# Fitting a nanobody to acyl-homoserine-lactone synthase

How do you grip a surface made largely of loops? This site on acyl-homoserine-lactone synthase mixes oily side chains with charged groups and exposed backbone. A binder has to cover the oily parts while compensating every polar group that it takes away from water.

Here is the target: MNIIAGFQNNFSEGLYTKFKSYRYRVFVEYLGWELNCPNNEETRIQFDKVDTAYVVAQDRESNIIGCARLLPTTQPYLLGEIFPQLLNGMPIPCSPEIWELSRFSAVDFSKPPSSSSQAVSSPISIAILQEAINFAREQGAKQLITTSPLGVERLLRAAGFRAHRAGPPMMIDGYSMFACLIDV

And here is our starting nanobody: QVQLQESGGGLVQPGGSLRLSCAASGGTSSNYRLSWVRQAPGEGREWVSSIRARSGKTFYADSVKGRFTIARDNVKNTLYLLMDSLKSDDTAVYYCAKLEAYGDMVLAVHWGQGTQVTVSS

All structures and binding effects come from computer models, and none has been checked by experiment. Numbering runs sequentially along each chain and follows no antibody scheme. Each variant is built from, and compared with, the best design so far, which we call the reference.

## R to A at position 52, F to T at 59, L to I at 99, V to H at 106

We begin with four substitutions. Binder R52 grazes target L31, D173 and Y175, while binder F59 and L99 rest on target G32 and Y30, respectively. Binder V106, in the CDR3 loop, sits against target V26, L31, S105 and V107, and its backbone hydrogen-bonds to target F104 and A106.

The variant is predicted to bind much more weakly. It finds no reliable placement, so we cannot read new contacts or single out a cause.

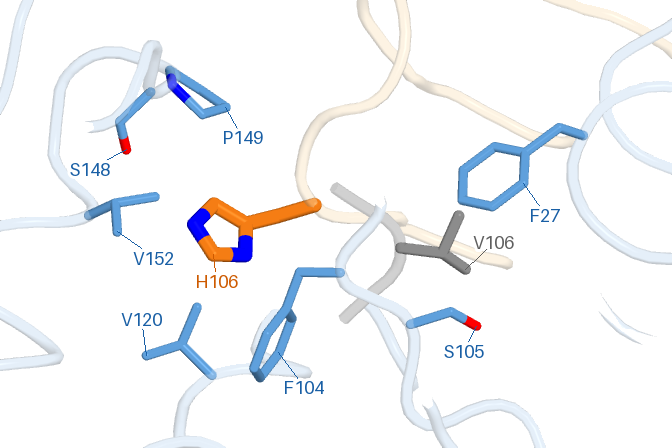
V to H at position 106, with the old side chain gray, the new one orange, and target residues including F27, F104 and S105 blue. The close-ups each come from a single predicted structure, whose polar contacts are dashed; a bond that most other predictions lack is treated as absent in the text.

## R to T at position 33

Binder R33, in CDR1, leans on target L31 and hydrogen-bonds to its backbone. What happens when we shorten it?

Predicted binding is tighter, and this becomes the reference. Binder T33 only skims the target, but binder R52 now bonds to the backbone of target L31 and G32. The smaller residue may make room for that neighbor.

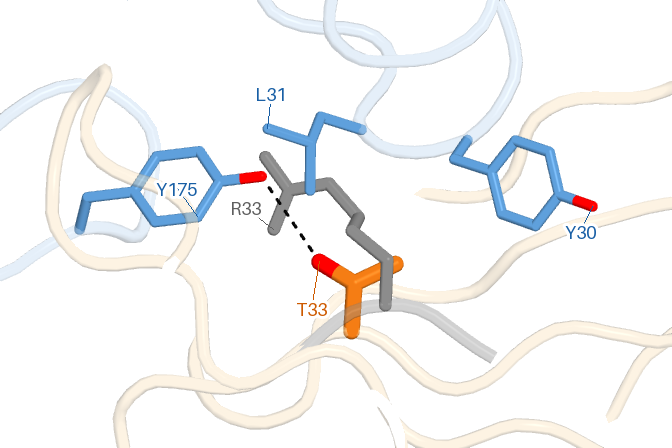
R to T at position 33, beside target Y30, L31 and Y175.

## A to V at position 101

Next we enlarge binder A101, which touches target L31.

Predicted binding is about the same, so the reference stays. Binder V101 meets that same residue, and its extra carbons apparently add little here.

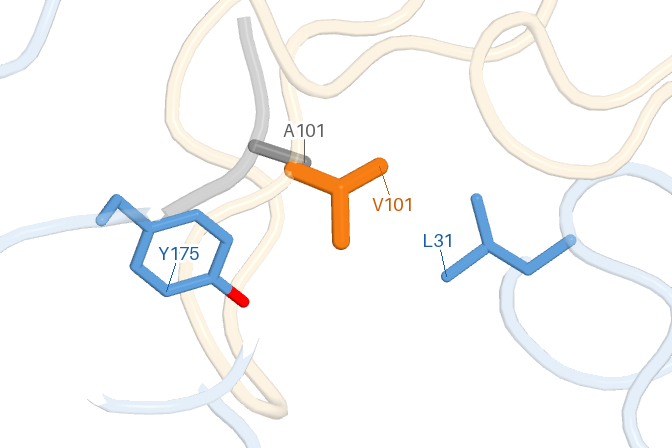
A to V at position 101, beside target L31 and Y175.

## N to D at position 31, D to E at 104

Binder N31 just reaches target Y175 and S176. Binder D104 is busier: it forms a salt bridge with target R103, pairs backbones with target F104, hydrogen-bonds to target T147 and touches F27, W33 and S102.

This pair is predicted to bind more weakly and is dropped. Binder D31 settles against target Y175. Binder E104 keeps the salt bridge and reaches target L78, but gives up F27, W33 and T147. That trade may be costly in this setting, though neither substitution is tested alone.

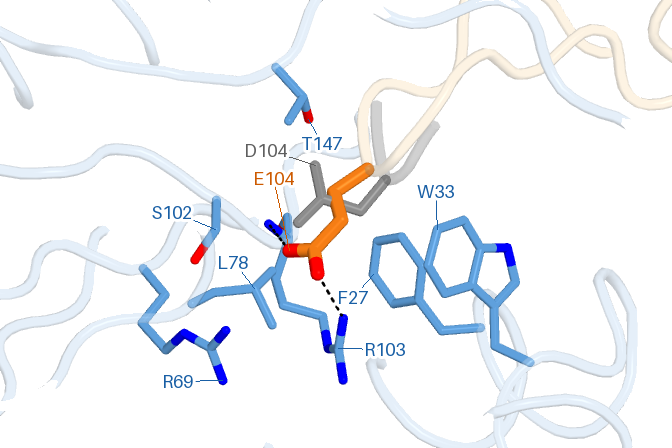
D to E at position 104, with target residues including L78, S102 and R103.

## D to Y at position 104

Now an aromatic ring replaces binder D104, the charge partner of target R103.

The model predicts weaker binding, and we keep the acid. Binder Y104 lies against target W33, F83 and M177, with neither the salt bridge nor the backbone pairing. The new nonpolar contacts probably cannot repay those losses.

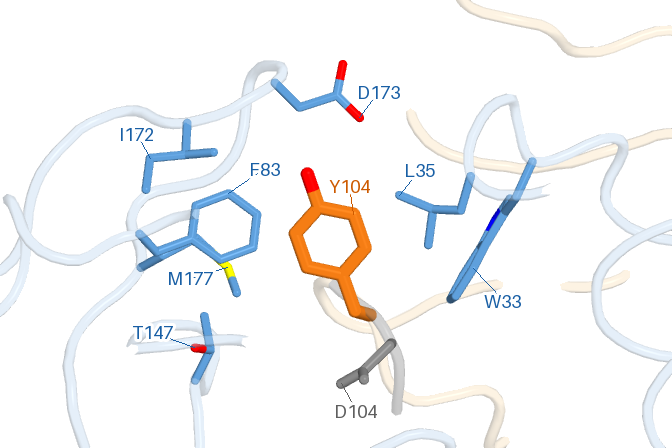
D to Y at position 104, with target residues including W33, F83 and M177.

## T to L at position 33, F to Y at 59, G to Y at 103, V to L at 109

Binder T33 and G103 make only glancing contacts. Binder F59 covers target G32, and binder V109 meets target V107.

Predicted affinity hardly moves, and the reference stands. Binder L33 touches target Y30 and L31, binder Y59 stays on target G32, binder Y103 finds target F83, and binder L109 adds target F109 and P112. But the nanobody shifts, and its R45 and W47 lose hydrogen bonds, perhaps cancelling the gains.

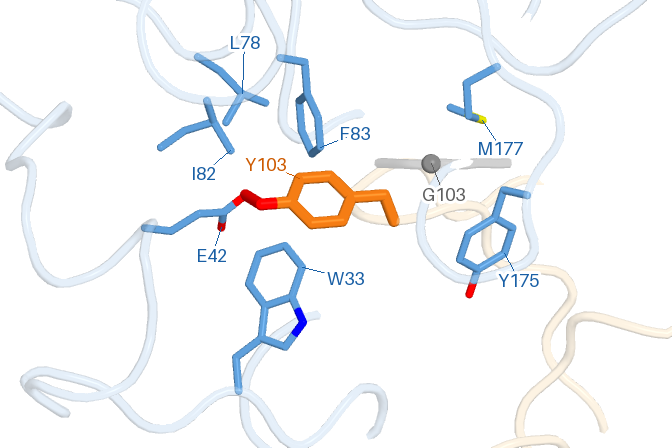
G to Y at position 103, with target residues including W33, F83 and M177.

## S to E at position 50, S to D at 55, D to S at 104, L to V at 107

Binder S50 bonds to the backbone of target Y30, and binder S55 brushes target G174. Binder D104 holds target R103, while binder L107 contacts target V120, P149 and V152.

We get much weaker predicted binding, with no dependable arrangement of the complex. Losing the salt bridge is one plausible cause among several.

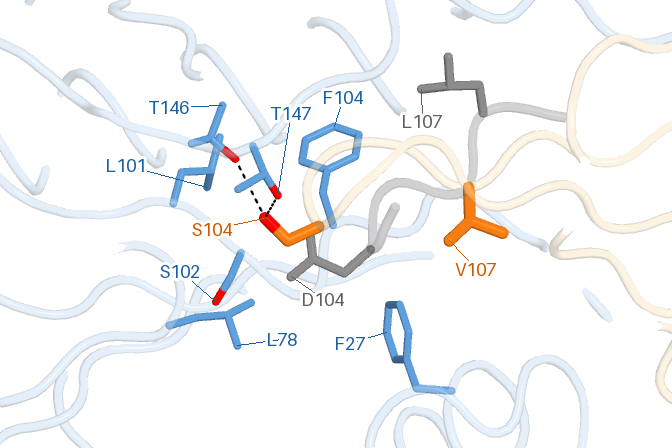
D to S at position 104 and L to V at 107, with target residues including S102, F104 and T147.

## L to P at position 99, V to G at 109

These residues sit toward opposite ends of CDR3. Binder L99 rests on target Y30 and L31, and binder V109 on target V107.

The variant is expected to bind far more weakly and cannot be placed with confidence. Proline restricts a backbone and glycine loosens it, so the loop may lose its shape along with its nonpolar contacts.

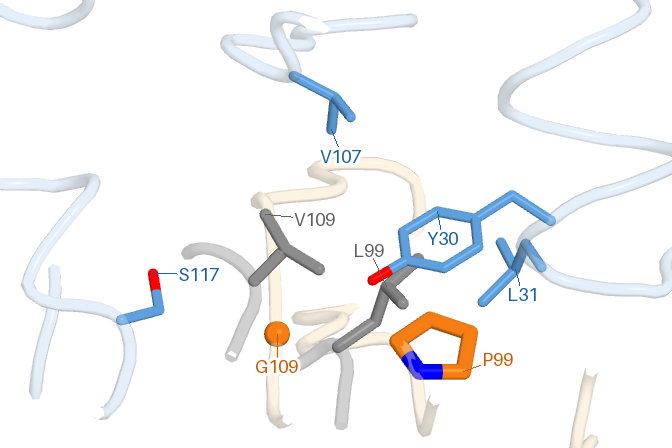
L to P at position 99 and V to G at 109, with target Y30, L31, V107 and S117.

## S to D at position 30, M to F at 105

Binder S30 has no lasting contact with the target, and binder M105 touches only target F104.

This variant is predicted to bind more tightly, and both substitutions carry forward. Binder D30 still has no steady partner, but binder F105 nestles among target L101, F104, T146, S148 and V152. Better filling of this largely nonpolar pocket is the likely reason, although the pair is not separated.

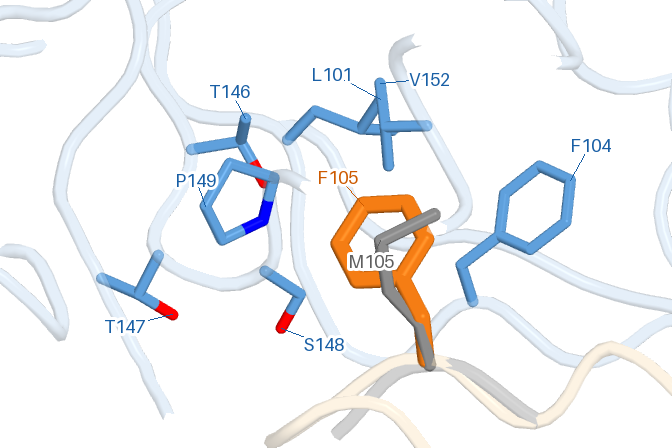
M to F at position 105, with target residues including L101, F104 and V152.

## D to N at position 104, F to Y at 105, A to M at 108, H to Y at 110

Binder D104 supplies the salt bridge, and its neighbor F105 fills the pocket. Binder A108 skims target Q118 and A119, and binder H110 hydrogen-bonds to target S117.

Much weaker binding is predicted. Binder N104 offers target R103 a hydrogen bond without a charge, and binder Y105 bonds to target T146 but leaves L101. Binder M108 meets target S117 and Q118, while binder Y110 loses its predecessor's hydrogen bond. Neutralizing the acid and putting a hydroxyl in the pocket could both contribute.

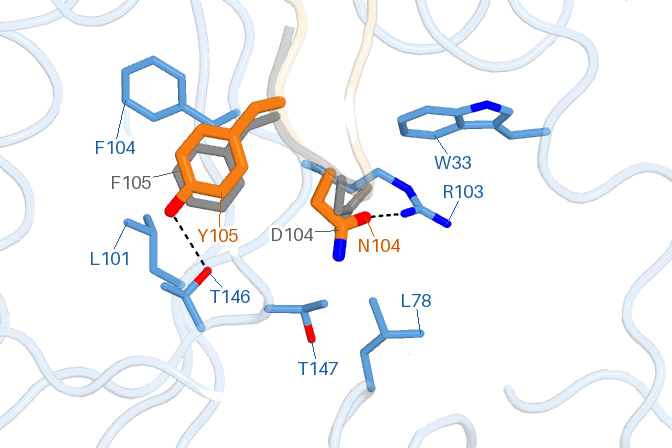
D to N at position 104 and F to Y at 105, with target residues including L101, R103 and T146.

## N to D at position 31, A to I at 101, D to E at 104, V to L at 109

In the reference, binder N31 bonds to the backbone of target S176, and binder A101 touches target L31 and Y175. Binder D104 pairs with target R103, and binder V109 contacts target V107 and the backbone of Q118.

The combination is predicted to bind more tightly and becomes the reference. Binder D31 lies on target Y175, and binder I101 on target L31. Binder E104 keeps the salt bridge and adds target L78, while binder L109 adds target F109.

Notice that the substitutions at 31 and 104 weakened predicted binding earlier. Added nonpolar contact may outweigh their cost, or binder F105 may change how they fit.

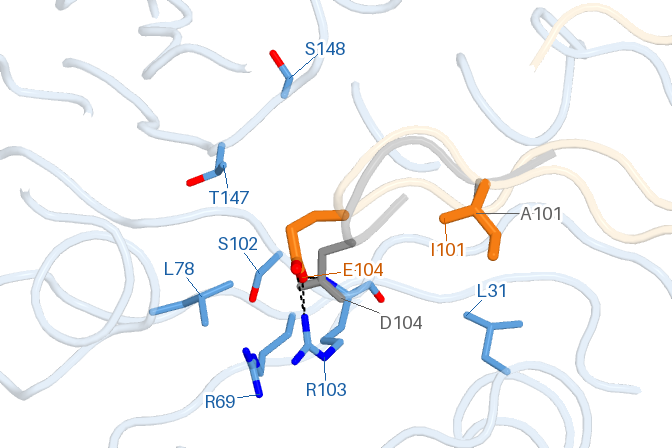
D to E at position 104 and A to I at 101, with target residues including L31, L78 and R103.

## T to W at position 33, F to Q at 105

Binder T33 now touches target Y30 and bonds to its backbone. Binder F105 sits among target L101, F104, T146 and V152.

Predicted binding is far weaker, and no trustworthy complex emerges. Crowding at 33 or a polar amide in the oily pocket could be responsible.

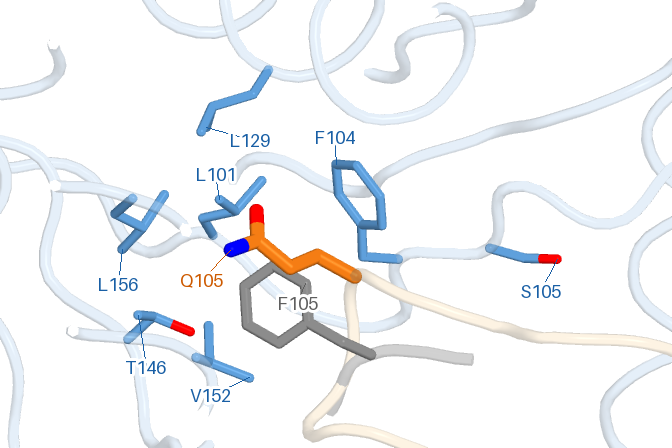
F to Q at position 105, overlaid on the earlier design's pose, with target residues including L101, F104 and V152.

## T to H at position 33, H to L at 110

Again we start with binder T33 on target Y30. Binder H110 touches and hydrogen-bonds to target S117.

The model has this variant binding much more weakly. Binder H33 bonds to the backbone of target L31, and binder R52 loses its own bond there, recalling the starting arrangement. Binder L110 moves to target S115. Competition with binder R52 may matter, as may the loss of target S117.

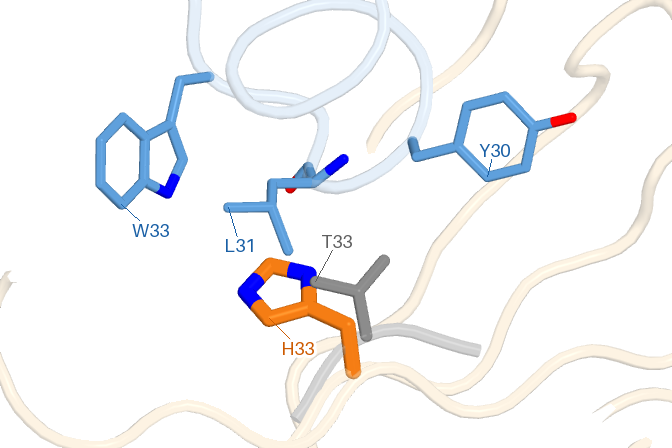
T to H at position 33, beside target Y30, L31 and W33.

## G to W at position 103, A to L at 108

Here two small residues grow. Binder G103 lightly brushes target W33, P149 and M177, and binder A108 does the same to target V107, Q118 and V120.

The result is much weaker predicted binding. Yet binder W103 reaches target F83, Y175 and M177, among others, and binder L108 spans target Q118 to V120. Meanwhile, binder L109 and H110 lose hydrogen bonds to target Q118 and S117. The bulk may strain the loop, but the contacts alone do not explain so large a drop.

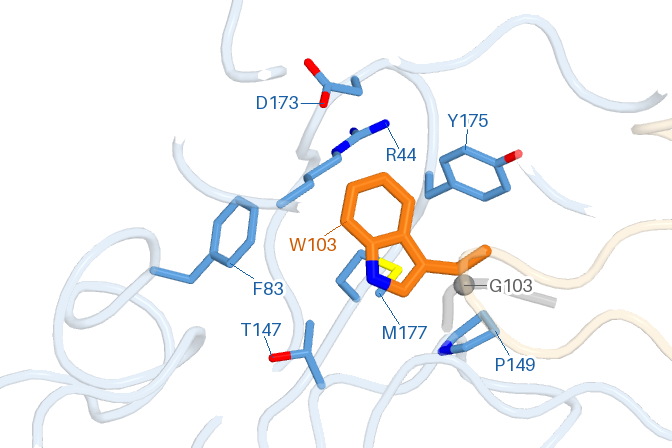
G to W at position 103, with target residues including F83, Y175 and M177.

## D to T at position 30, L to T at 109

Binder D30 grazes target Y175. Binder L109 rests on target V107 and F109 and pairs backbones with target Q118.

Predicted binding is essentially unchanged, so we keep the reference. Binder T30 has no steady partner, and binder T109 retains only target V107. Gains elsewhere, such as binder W111 meeting target Y30, may compensate.

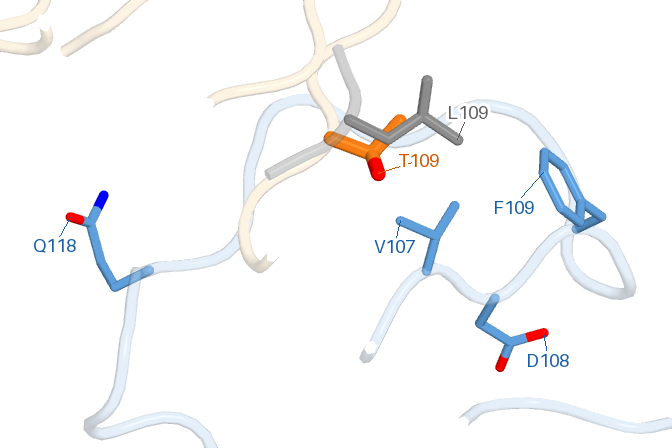
L to T at position 109, with target V107, D108, F109 and Q118.

## T to A at position 33, I to V at 101

Both substitutions trim a side chain. Binder T33 hydrogen-bonds to the backbone of target Y30, and binder I101 touches target L31.

Tighter binding is predicted, and we adopt both. Binder A33 makes little contact, but binder S50 gains target Y30 and a bond to the backbone of target E29. Binder V101 touches target W33 as well as L31. Less bulk may let the surfaces settle together.

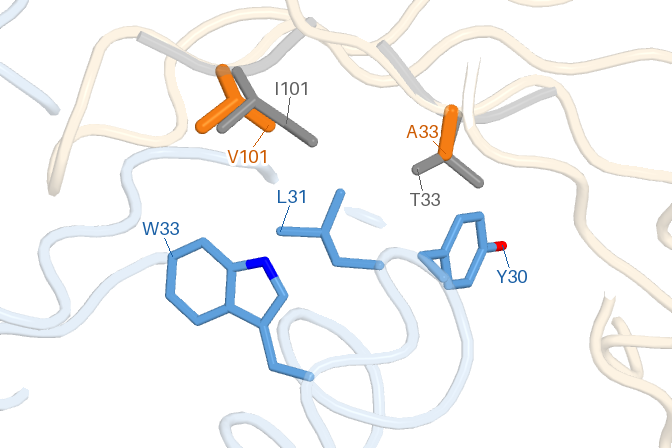
T to A at position 33 and I to V at 101, with target Y30, L31 and W33.

## V to Y at position 106, L to Q at 107

Binder V106 fits against target V26, F27 and S105, pairing backbones with target F104 and A106. Binder L107 covers target F104 and V120.

This variant is predicted to bind far more weakly. Binder Y106 moves to target F104 and V120 and loses its backbone pairing, while binder Q107 touches target S105 and bonds to the backbone of target F104. The loop seems to slip out of register.

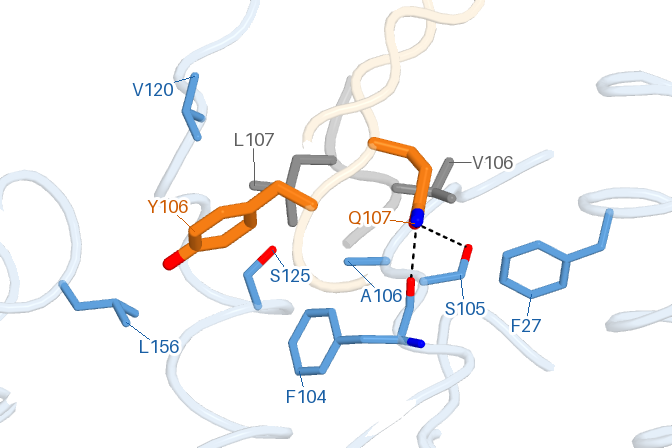
V to Y at position 106 and L to Q at 107, with target residues including F104, A106 and V120.

## What this target wants

The best design is the reference carrying A33 and V101, together with D30, D31, E104, F105 and L109. It is predicted to bind much more tightly than the start, and its interface is modeled with confidence.

Here is its sequence: QVQLQESGGGLVQPGGSLRLSCAASGGTSDDYALSWVRQAPGEGREWVSSIRARSGKTFYADSVKGRFTIARDNVKNTLYLLMDSLKSDDTAVYYCAKLEVYGEFVLALHWGQGTQVTVSS

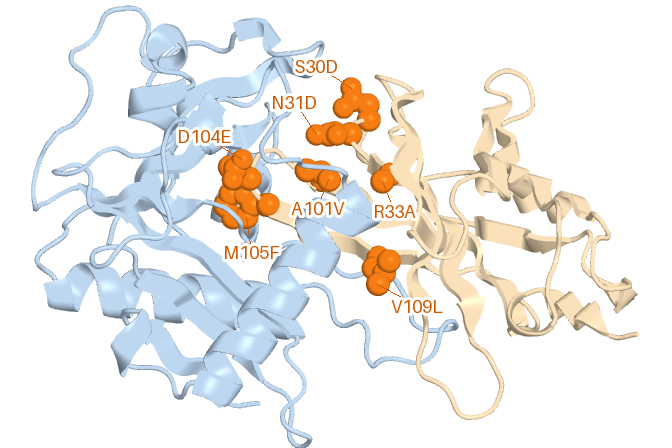
The final complex, with the target pale blue, the binder pale orange and side chains that differ from the start as orange spheres.

The predictions favor a CDR3 whose backbone pairs with target F104 and A106. They favor an acid at binder position 104 facing target R103, with D or E depending on context, and F at 105 for the nonpolar pocket. Binder V106, L107 and L99 supply aliphatic contacts worth keeping, although they are changed only in combinations. Binder position 109 appears more tolerant.

Around target Y30 and L31, the models prefer a small residue at binder position 33 and accommodate a modest nonpolar one at 101, with binder W47, S50 and R52 bonding to the target's backbone. They argue against removing the charge at 104, making 105 polar, putting a ring at 106, or enlarging 103 and 108 together. Extra contact seems most useful when the existing backbone pairing survives.